The target was an RNA polymerase sigma-70 factor from Chitinophaga, one of a family of proteins that direct bacterial RNA polymerase to promoters. The site was mostly helical, with leucines and aromatic side chains bordered by charged and polar residues.

Target sequence: MHTEKDDLVKAVAKGNIKAFNQLFEEFYAPLFYYSYNLVQDKEEAKDIVLTALYKGWERREQFLQYQHIKSFLYLVVRNAGLNFLKKEQHSATRMQELSLTAELHTQEDDYLATEAEVLKKVFKAIDELPKKCREVFKLSYLENKSVQEIADLLQITPSNVSAQRHRALSLLRLALAESPFALLYLYIHIIGH

Starting 63-residue minibinder: SEELKELKKELLKAAREYIRLYREIRRKEKEGEEITEEEKEKYEKAAEKFIDLLFEYLEKSNQ

The predicted pose of the binder on its target:
Amino acid sequence: MHTEKDDLVKAVAKGNIKAFNQLFEEFYAPLFYYSYNLVQDKEEAKDIVLTALYKGWERREQFLQYQHIKSFLYLVVRNAGLNFLKKEQHSATRMQELSLTAELHTQEDDYLATEAEVLKKVFKAIDELPKKCREVFKLSYLENKSVQEIADLLQITPSNVSAQRHRALSLLRLALAESPFALLYLYIHIIGH
Amino acid sequence: SEELKELKKELLKAAREYIRLYREIRRKEKEGEEITEEEKEKYEKAAEKFIDLLFEYLEKSNQ
Repeated sequence: MHTEKDDLVKAVAKGNIKAFNQLFEEFYAPLFYYSYNLVQDKEEAKDIVLTALYKGWERREQFLQYQHIKSFLYLVVRNAGLNFLKKEQHSATRMQELSLTAELHTQEDDYLATEAEVLKKVFKAIDELPKKCREVFKLSYLENKSVQEIADLLQITPSNVSAQRHRALSLLRLALAESPFALLYLYIHIIGH
Repeated sequence: SEELKELKKELLKAAREYIRLYREIRRKEKEGEEITEEEKEKYEKAAEKFIDLLFEYLEKSNQ
């Protein structure tokens, strides 16, 4: 059964740049969050995502379904991020966290497709947070800002930062309660360490 | 803080146990093997423990 997104991918395969720009807009933010949580370096994460998108364009004729290019893009980002971490020193704890997701999957195609769907669910839950607690959550857990730094940035009290952080966590727990998988992926891939 | 480091160790241990039980249940489902009520309960308790530890860690984190 064809989908609108499969038609978009087929247009990209034929060299349609407008179709590719639509895919770019759809994938950039999720790939950036995924990349940033792997490398915890904003400039490197941007470079990894842009390189992955360029590689997707180069290999565009190989993709007939939306899930195929999606899985490819996440694979390229994951491999690039892990290679960056190997070149940079990092804690044994961080390597243990990254290995947890490798333990979940037995087949590469199944692994990548499942991971992408779970991460989409996680990003949706984050995007549905109320604005203020979403801002505090992102600054605290994605950008690793201290309570005081966030208070200064948002012009609110440190007590209010802590309250907004607690609210965000409570809402995410409720939104993802039926999916321990999504919570595992939130911890491993989204929340900074 | 040493307290947060110990909590993270417990969290990772719980995550591994959850993953182990999840994989066993998936294997049995794929191979058509029966999953006992005891196995299902053990899996559910491991998931609850992981979730409880995760949010305790996140609430206590200095970030």

All structures, and all gains, losses or ties in binding, were computed rather than measured. Below, residues numbered up to 63 are the binder's, and higher numbers are the target's.

Initially, binder helix 1 lay against target Leu100, Leu104 and Phe181, and helix 2 covered Leu169, Arg173 and Leu183. Both reached Leu184 and Tyr187. Each round edited the best design so far, called the parent sequence.

## Round 1

The binder carrying Ile19Tyr + Leu54Tyr was predicted to bind far worse than the parent sequence. Ile19 had rested among target Leu100, Glu103, Leu104 and Leu184, and Leu54 against Leu183 and Tyr187. The variant could not be placed reliably; one or both largely nonpolar sites may have accommodated tyrosine poorly.

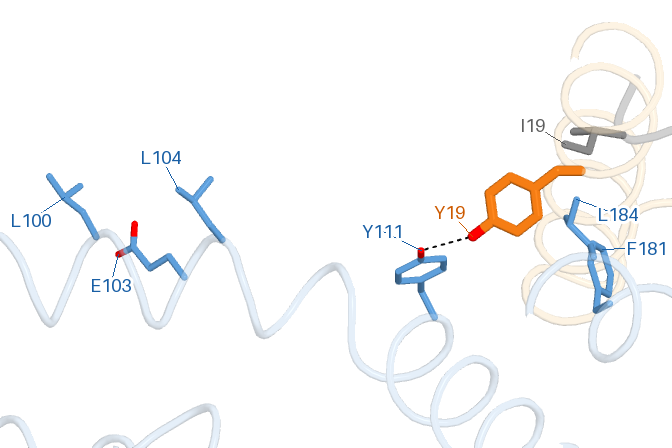
Ile19Tyr near target Leu100, Leu104 and Leu184, with the old side chain gray, the new one orange and target residues blue. Throughout, dashed lines are the polar contacts of just the one model drawn; the text follows the consensus of the predictions, so the two can differ.

## Round 2

Next to the parent sequence, Lys8Met + Arg23Tyr + Gln63Tyr was expected to bind much more weakly. The edits removed the charge pairing Lys8 with target Glu97 and the arginine that hydrogen-bonded to the Glu103 backbone; terminal Gln63 had only grazed Arg165. No dependable pose emerged to suggest which edit mattered.

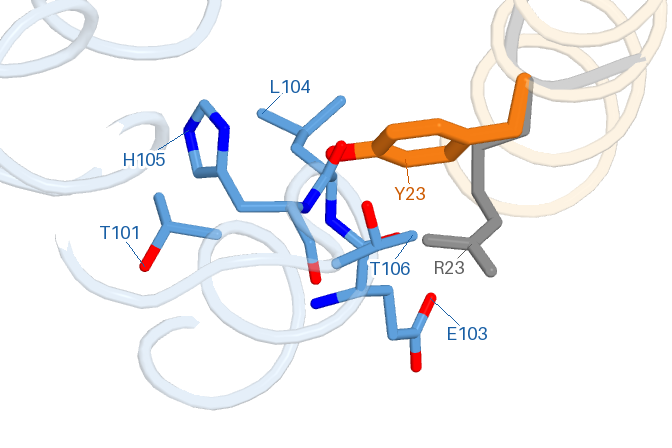
Arg23Tyr, overlaid on the parent pose, near target Glu103 and Thr106.

## Round 3

Ile19Ala + Leu54Met + Gln63Phe weakened predicted binding. Alanine gave up most of Ile19's packing, while Met54 retained target Leu183 and Tyr187, and Phe63 remained peripheral. Elsewhere, Leu58 lost its backbone hydrogen bond to Tyr141 and Tyr57 left Tyr187, suggesting loosening along both helices.

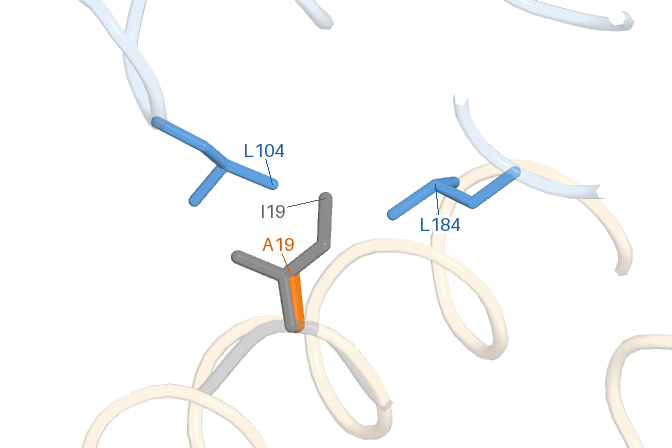
Ile19Ala near target Leu104 and Leu184, with the old binder overlaid on the new pose.

## Round 4

Swapped into the parent sequence, Arg16Leu + Asn62Gly boosted modelled binding, and both edits were carried forward. In helix 1, Arg16 had packed against target Leu100; leucine also reached Gln96 and Ser99. At the end of helix 2, Gly62 replaced a glancing contact with a backbone hydrogen bond to Arg165. Either broader packing or a closer approach allowed by glycine could have helped.

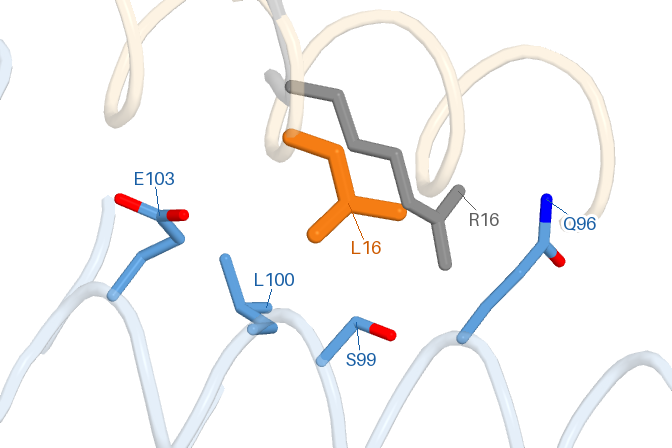
Arg16Leu beside target Gln96, Ser99 and Leu100.

## Round 5

For Phe55Tyr + Gln63Met, the prediction was sharply reduced binding, with no trustworthy pose. Phe55 had nestled among target Leu169, Arg173 and Leu183, whereas Gln63 had made little contact. The cost of burying an added hydroxyl at position 55 was the likelier explanation.

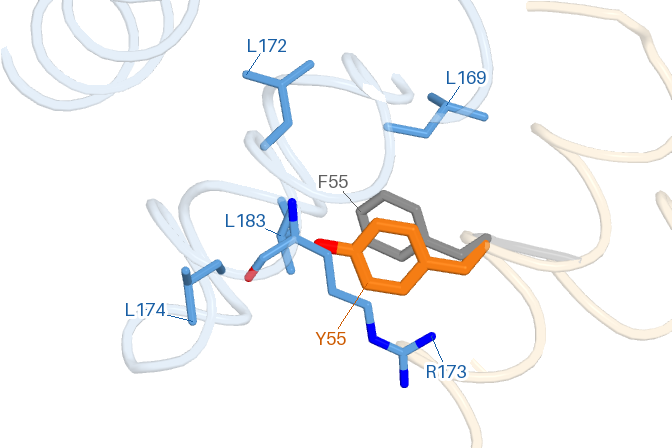
Phe55Tyr, overlaid on the parent pose, among target Leu169, Arg173 and Leu183.

## Round 6

The computed affinity of Ile19Asn + Tyr22Ile + Ile51Glu came out far behind that of the parent sequence. Asn19 kept only target Leu184, and Ala15 and Leu16 lost Leu100. Ile22 still met Phe181, while Glu51 traded Pro180 packing for a salt bridge to Arg173. That bridge apparently could not offset placing polar groups on nonpolar surfaces.

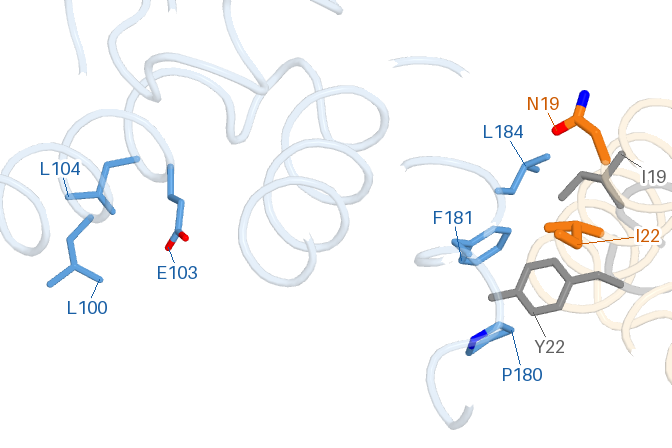
Ile19Asn + Tyr22Ile near target Leu104, Phe181 and Leu184.

## Round 7

The binder carrying Ile19Ala + Tyr22Arg + Ile51Val roughly matched the parent sequence in predicted binding and was not adopted. Ala19 exchanged its packing for a backbone hydrogen bond to target Gln107, Arg22 stayed on Phe181, and Val51 preserved contact with Pro180 and Leu183. Tyr18 newly reached Leu184, perhaps compensating for the smaller residue 19.

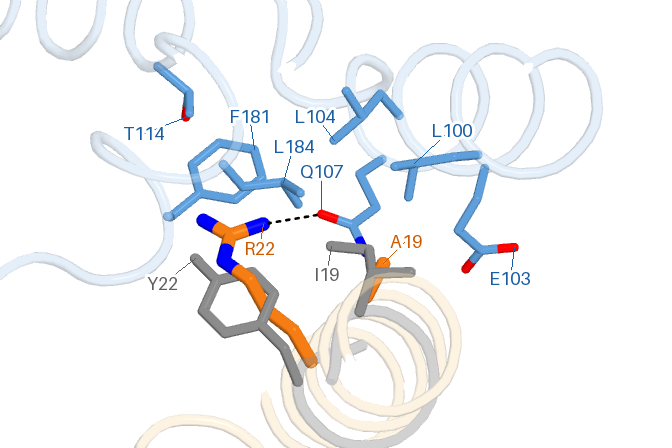
Ile19Ala + Tyr22Arg near target Gln107, Phe181 and Leu184.

## Round 8

Next to the parent sequence, Tyr18Phe + Tyr57Leu + Glu59Thr was modelled to bind about equally well, so the parent stayed. Phe18 retained target Pro180 and Phe181 without tyrosine's hydrogen bond, and Leu57 retained Tyr187. Thr59 lost glutamate's salt bridge to Arg165 and hydrogen bond to His166. These polar links seemed dispensable in this combination.

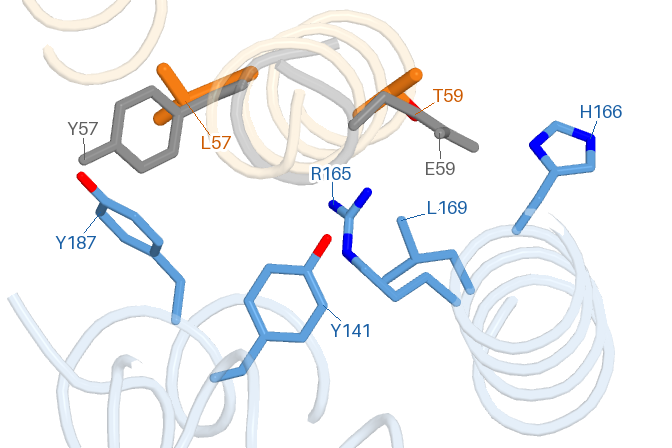
Tyr57Leu + Glu59Thr near target Arg165, His166 and Tyr187.

## Round 9

Leu16Phe + Tyr22Phe + Leu54Phe left predicted binding essentially as it was and was not kept. Phe16 held target Ser99 and Leu100 but lost Gln96, while Phe22 added Leu112 and Phe54 added Leu186. Arg23 gained salt bridges to Glu108 and Asp109. Losses elsewhere, including Leu58's contact with Ile191, may have cancelled these gains.

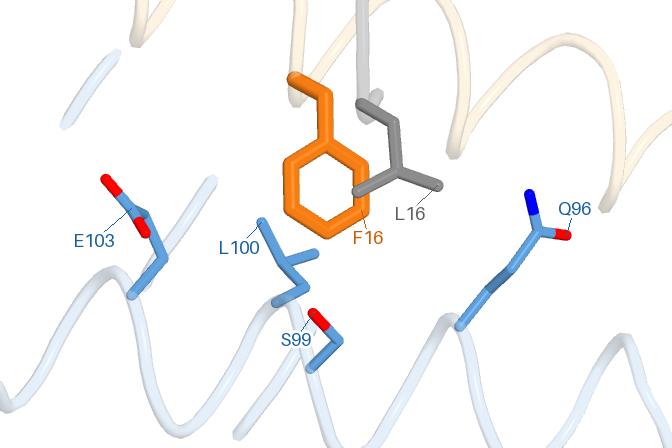
Leu16Phe beside target Gln96, Ser99 and Leu100.

## Round 10

Introduced into the parent sequence, Phe55Met + Glu59Met severely impaired computed binding and left the pose uncertain. Both original side chains had covered target Leu169. Since Glu59 had been replaceable in round 8, suspicion fell mainly on exchanging Phe55's rigid ring for a flexible chain.

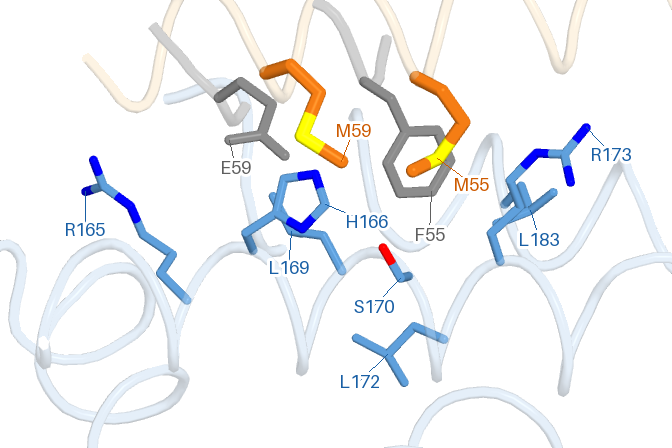
Phe55Met + Glu59Met near target Arg165, Leu169 and Arg173.

## Round 11

For Leu54Tyr + Phe55Leu + Ser61Asn, the prediction was a large loss of binding, without a reliable placement. Leu54 and Phe55 had both pressed on target Leu183, while Ser61 had merely brushed Tyr141. A hydroxyl at 54, where phenylalanine had been tolerated, or the missing ring at 55 could have been responsible.

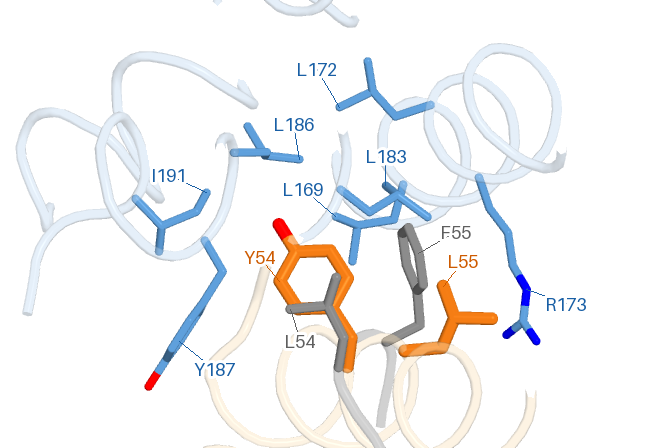
Leu54Tyr + Phe55Leu, overlaid on the parent pose, near target Leu169, Leu183 and Tyr187.

## Round 12

The expected affinity of Leu11Gln + Tyr18Asn + Leu54Glu fell far behind that of the parent sequence. Both leucines had contacted target Tyr187, and Tyr18 had covered Pro180 and Phe181. No credible pose was obtained, but the polar replacements probably removed too much hydrophobic surface.

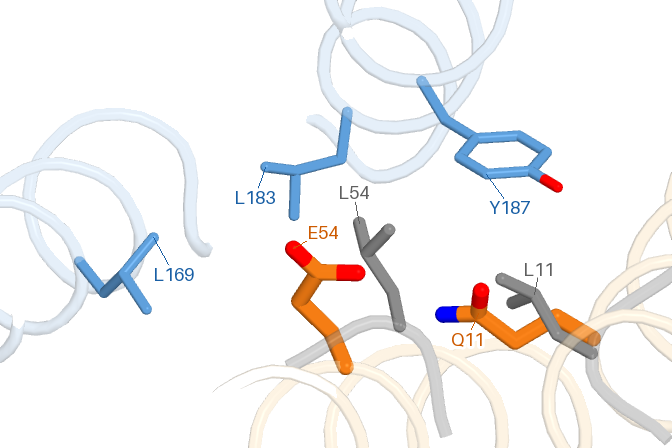
Leu11Gln + Leu54Glu, overlaid on the parent pose, near target Leu183 and Tyr187.

## Round 13

The binder carrying Arg23Lys + Phe50Leu greatly underperformed the parent sequence in modelled binding. Lys23 lost target Thr106 but kept the hydrogen bond to the Glu103 backbone and added a salt bridge to that residue. Leu50 retained Leu184 but no longer reached Leu183, and Tyr18 lost its hydrogen bond to Phe181. The smaller side chain at 50 was the more plausible cause.

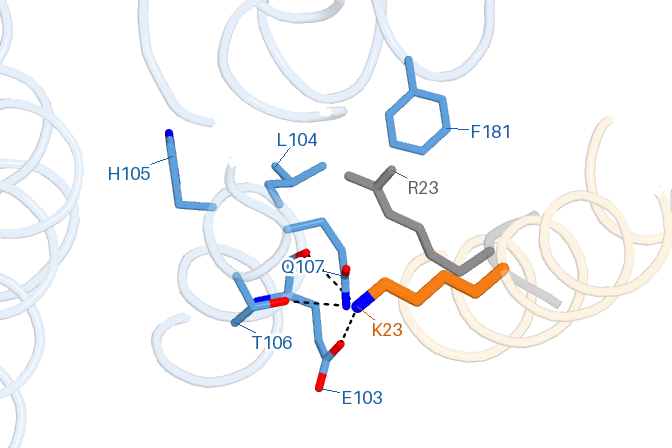
Arg23Lys near target Glu103 and Thr106.

## Round 14

Compared with the parent sequence, Leu16Arg + Arg23Lys + Ser61Met was predicted to bind about as well and was set aside. Arg16 kept target Leu100 and traded its other packing for a salt bridge to Glu103, which Lys23 scarcely reached. The longer Met61 settled against Tyr141 and Ile191. Tolerance of Lys23 here pointed further toward Phe50Leu as the problem in round 13.

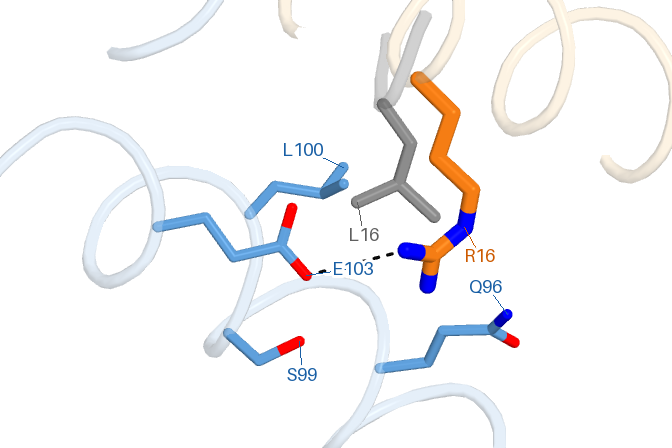
Leu16Arg beside target Leu100 and Glu103.

## Round 15

Leu12Ala + Lys30Arg + Tyr57Glu weakened computed binding. Ala12 largely lost leucine's contacts with target Gln96 and Tyr187, and residue 57 moved from Tyr187 to a hydrogen bond with His193. Previously unengaged position 30 gained a salt bridge to Asp110. The new polar contacts apparently did not repay the lost packing.

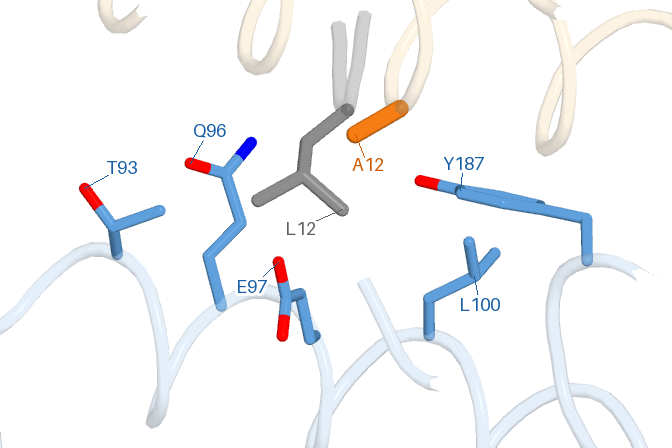
Leu12Ala near target Gln96, Leu100 and Tyr187.

## Round 16

Swapped into the parent sequence, Leu12His + Ile19Leu + Tyr22Arg improved predicted binding, and the variant became the new parent. His12 left target Gln96 but packed against Leu100 and Tyr187, its polar ring also hydrogen-bonding to the latter. Leu19 kept Phe181 and Leu184 while shifting from Glu103 and Leu104 to Gln107, with which its backbone formed a hydrogen bond. Arg22 remained on Phe181. Adding hydrogen bonds while preserving nonpolar cover may explain the joint gain.

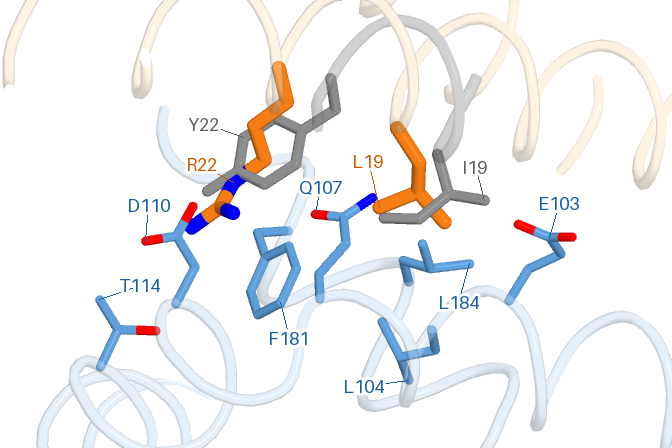
Ile19Leu + Tyr22Arg near target Gln107, Phe181 and Leu184.

## Round 17

For Leu11Arg + Arg23Tyr, the prediction was reduced binding. Arg11 still lay against target Tyr187, but neighboring His12 lost its hold on that ring and Lys8 lost its bridge to Glu97. Tyr23 gave up arginine's contact with Gln107. Helix 1 seemed less well seated at both edited sites.

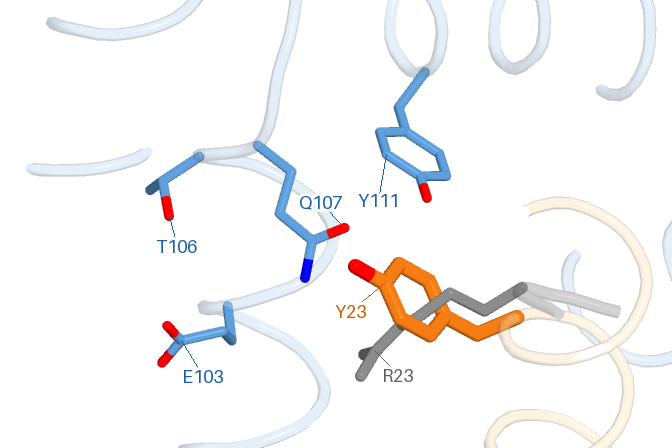
Arg23Tyr near target Glu103, Thr106 and Gln107.

## Round 18

The modelled affinity of Lys9Pro + Ala15Leu + Leu54Met came out far behind that of the parent sequence. Position 9 lost a faint contact with target Gln96, the enlarged residue 15 moved from Leu100 to Leu184 and Tyr187, and Met54 added Leu186. Leu19 lost Gln107 and Phe181. Proline, which interrupts helical hydrogen bonding, or the bulk at 15 may have displaced helix 1, although Met54 could also have contributed.

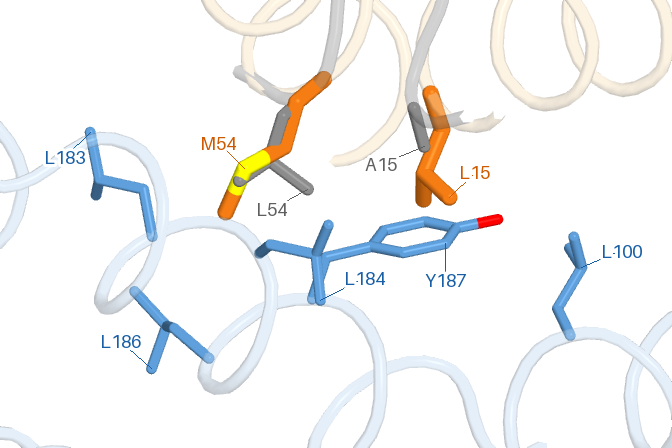
Ala15Leu + Leu54Met near target Leu100, Leu184, Leu186 and Tyr187.

## Final design

The best design came from round 16 and outranked the start in predicted binding, with a confidently modelled interface. It carried Leu12His + Arg16Leu + Ile19Leu + Tyr22Arg + Asn62Gly.

Final sequence: SEELKELKKELHKAALEYLRLRREIRRKEKEGEEITEEEKEKYEKAAEKFIDLLFEYLEKSGQ

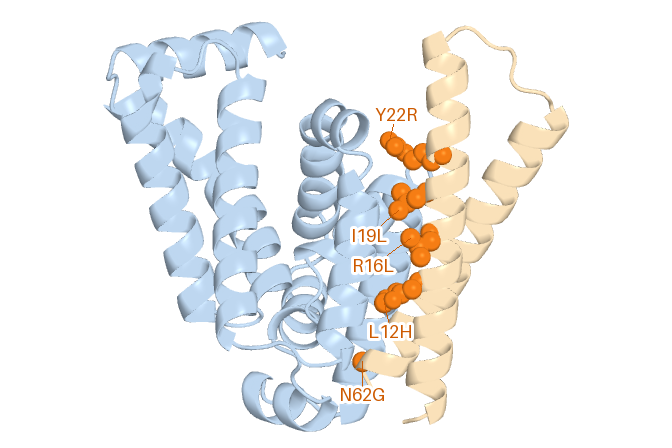
The final complex, with the target pale blue, the binder pale orange and side chains differing from the start as orange spheres.

## What this target wants from a binder

Because edits always came in groups, preferences at single positions were inferred. The predictions favored a hydrophobic core on binder helix 2: phenylalanine at 50 and 55, leucine or phenylalanine at 54, and isoleucine or valine at 51, together covering target Leu169, Pro180, Leu183, Leu184 and Tyr187.

On helix 1, they favored Leu11 and His12 against target Tyr187, a small Ala15 against Leu100, an aromatic residue at 18 over Pro180 and Phe181, and Leu19 beside Gln107 and Leu184. Positions 16 and 22 accepted either nonpolar or aromatic side chains or arginine, and Gly62 suited the contact with Arg165 at the end of helix 2.

The predictions disfavored variants with proline in helix 1, tyrosine at 19, 23, 54 or 55, or no ring at 50 or 55. They also argued against giving up hydrophobic packing in exchange for a new salt bridge.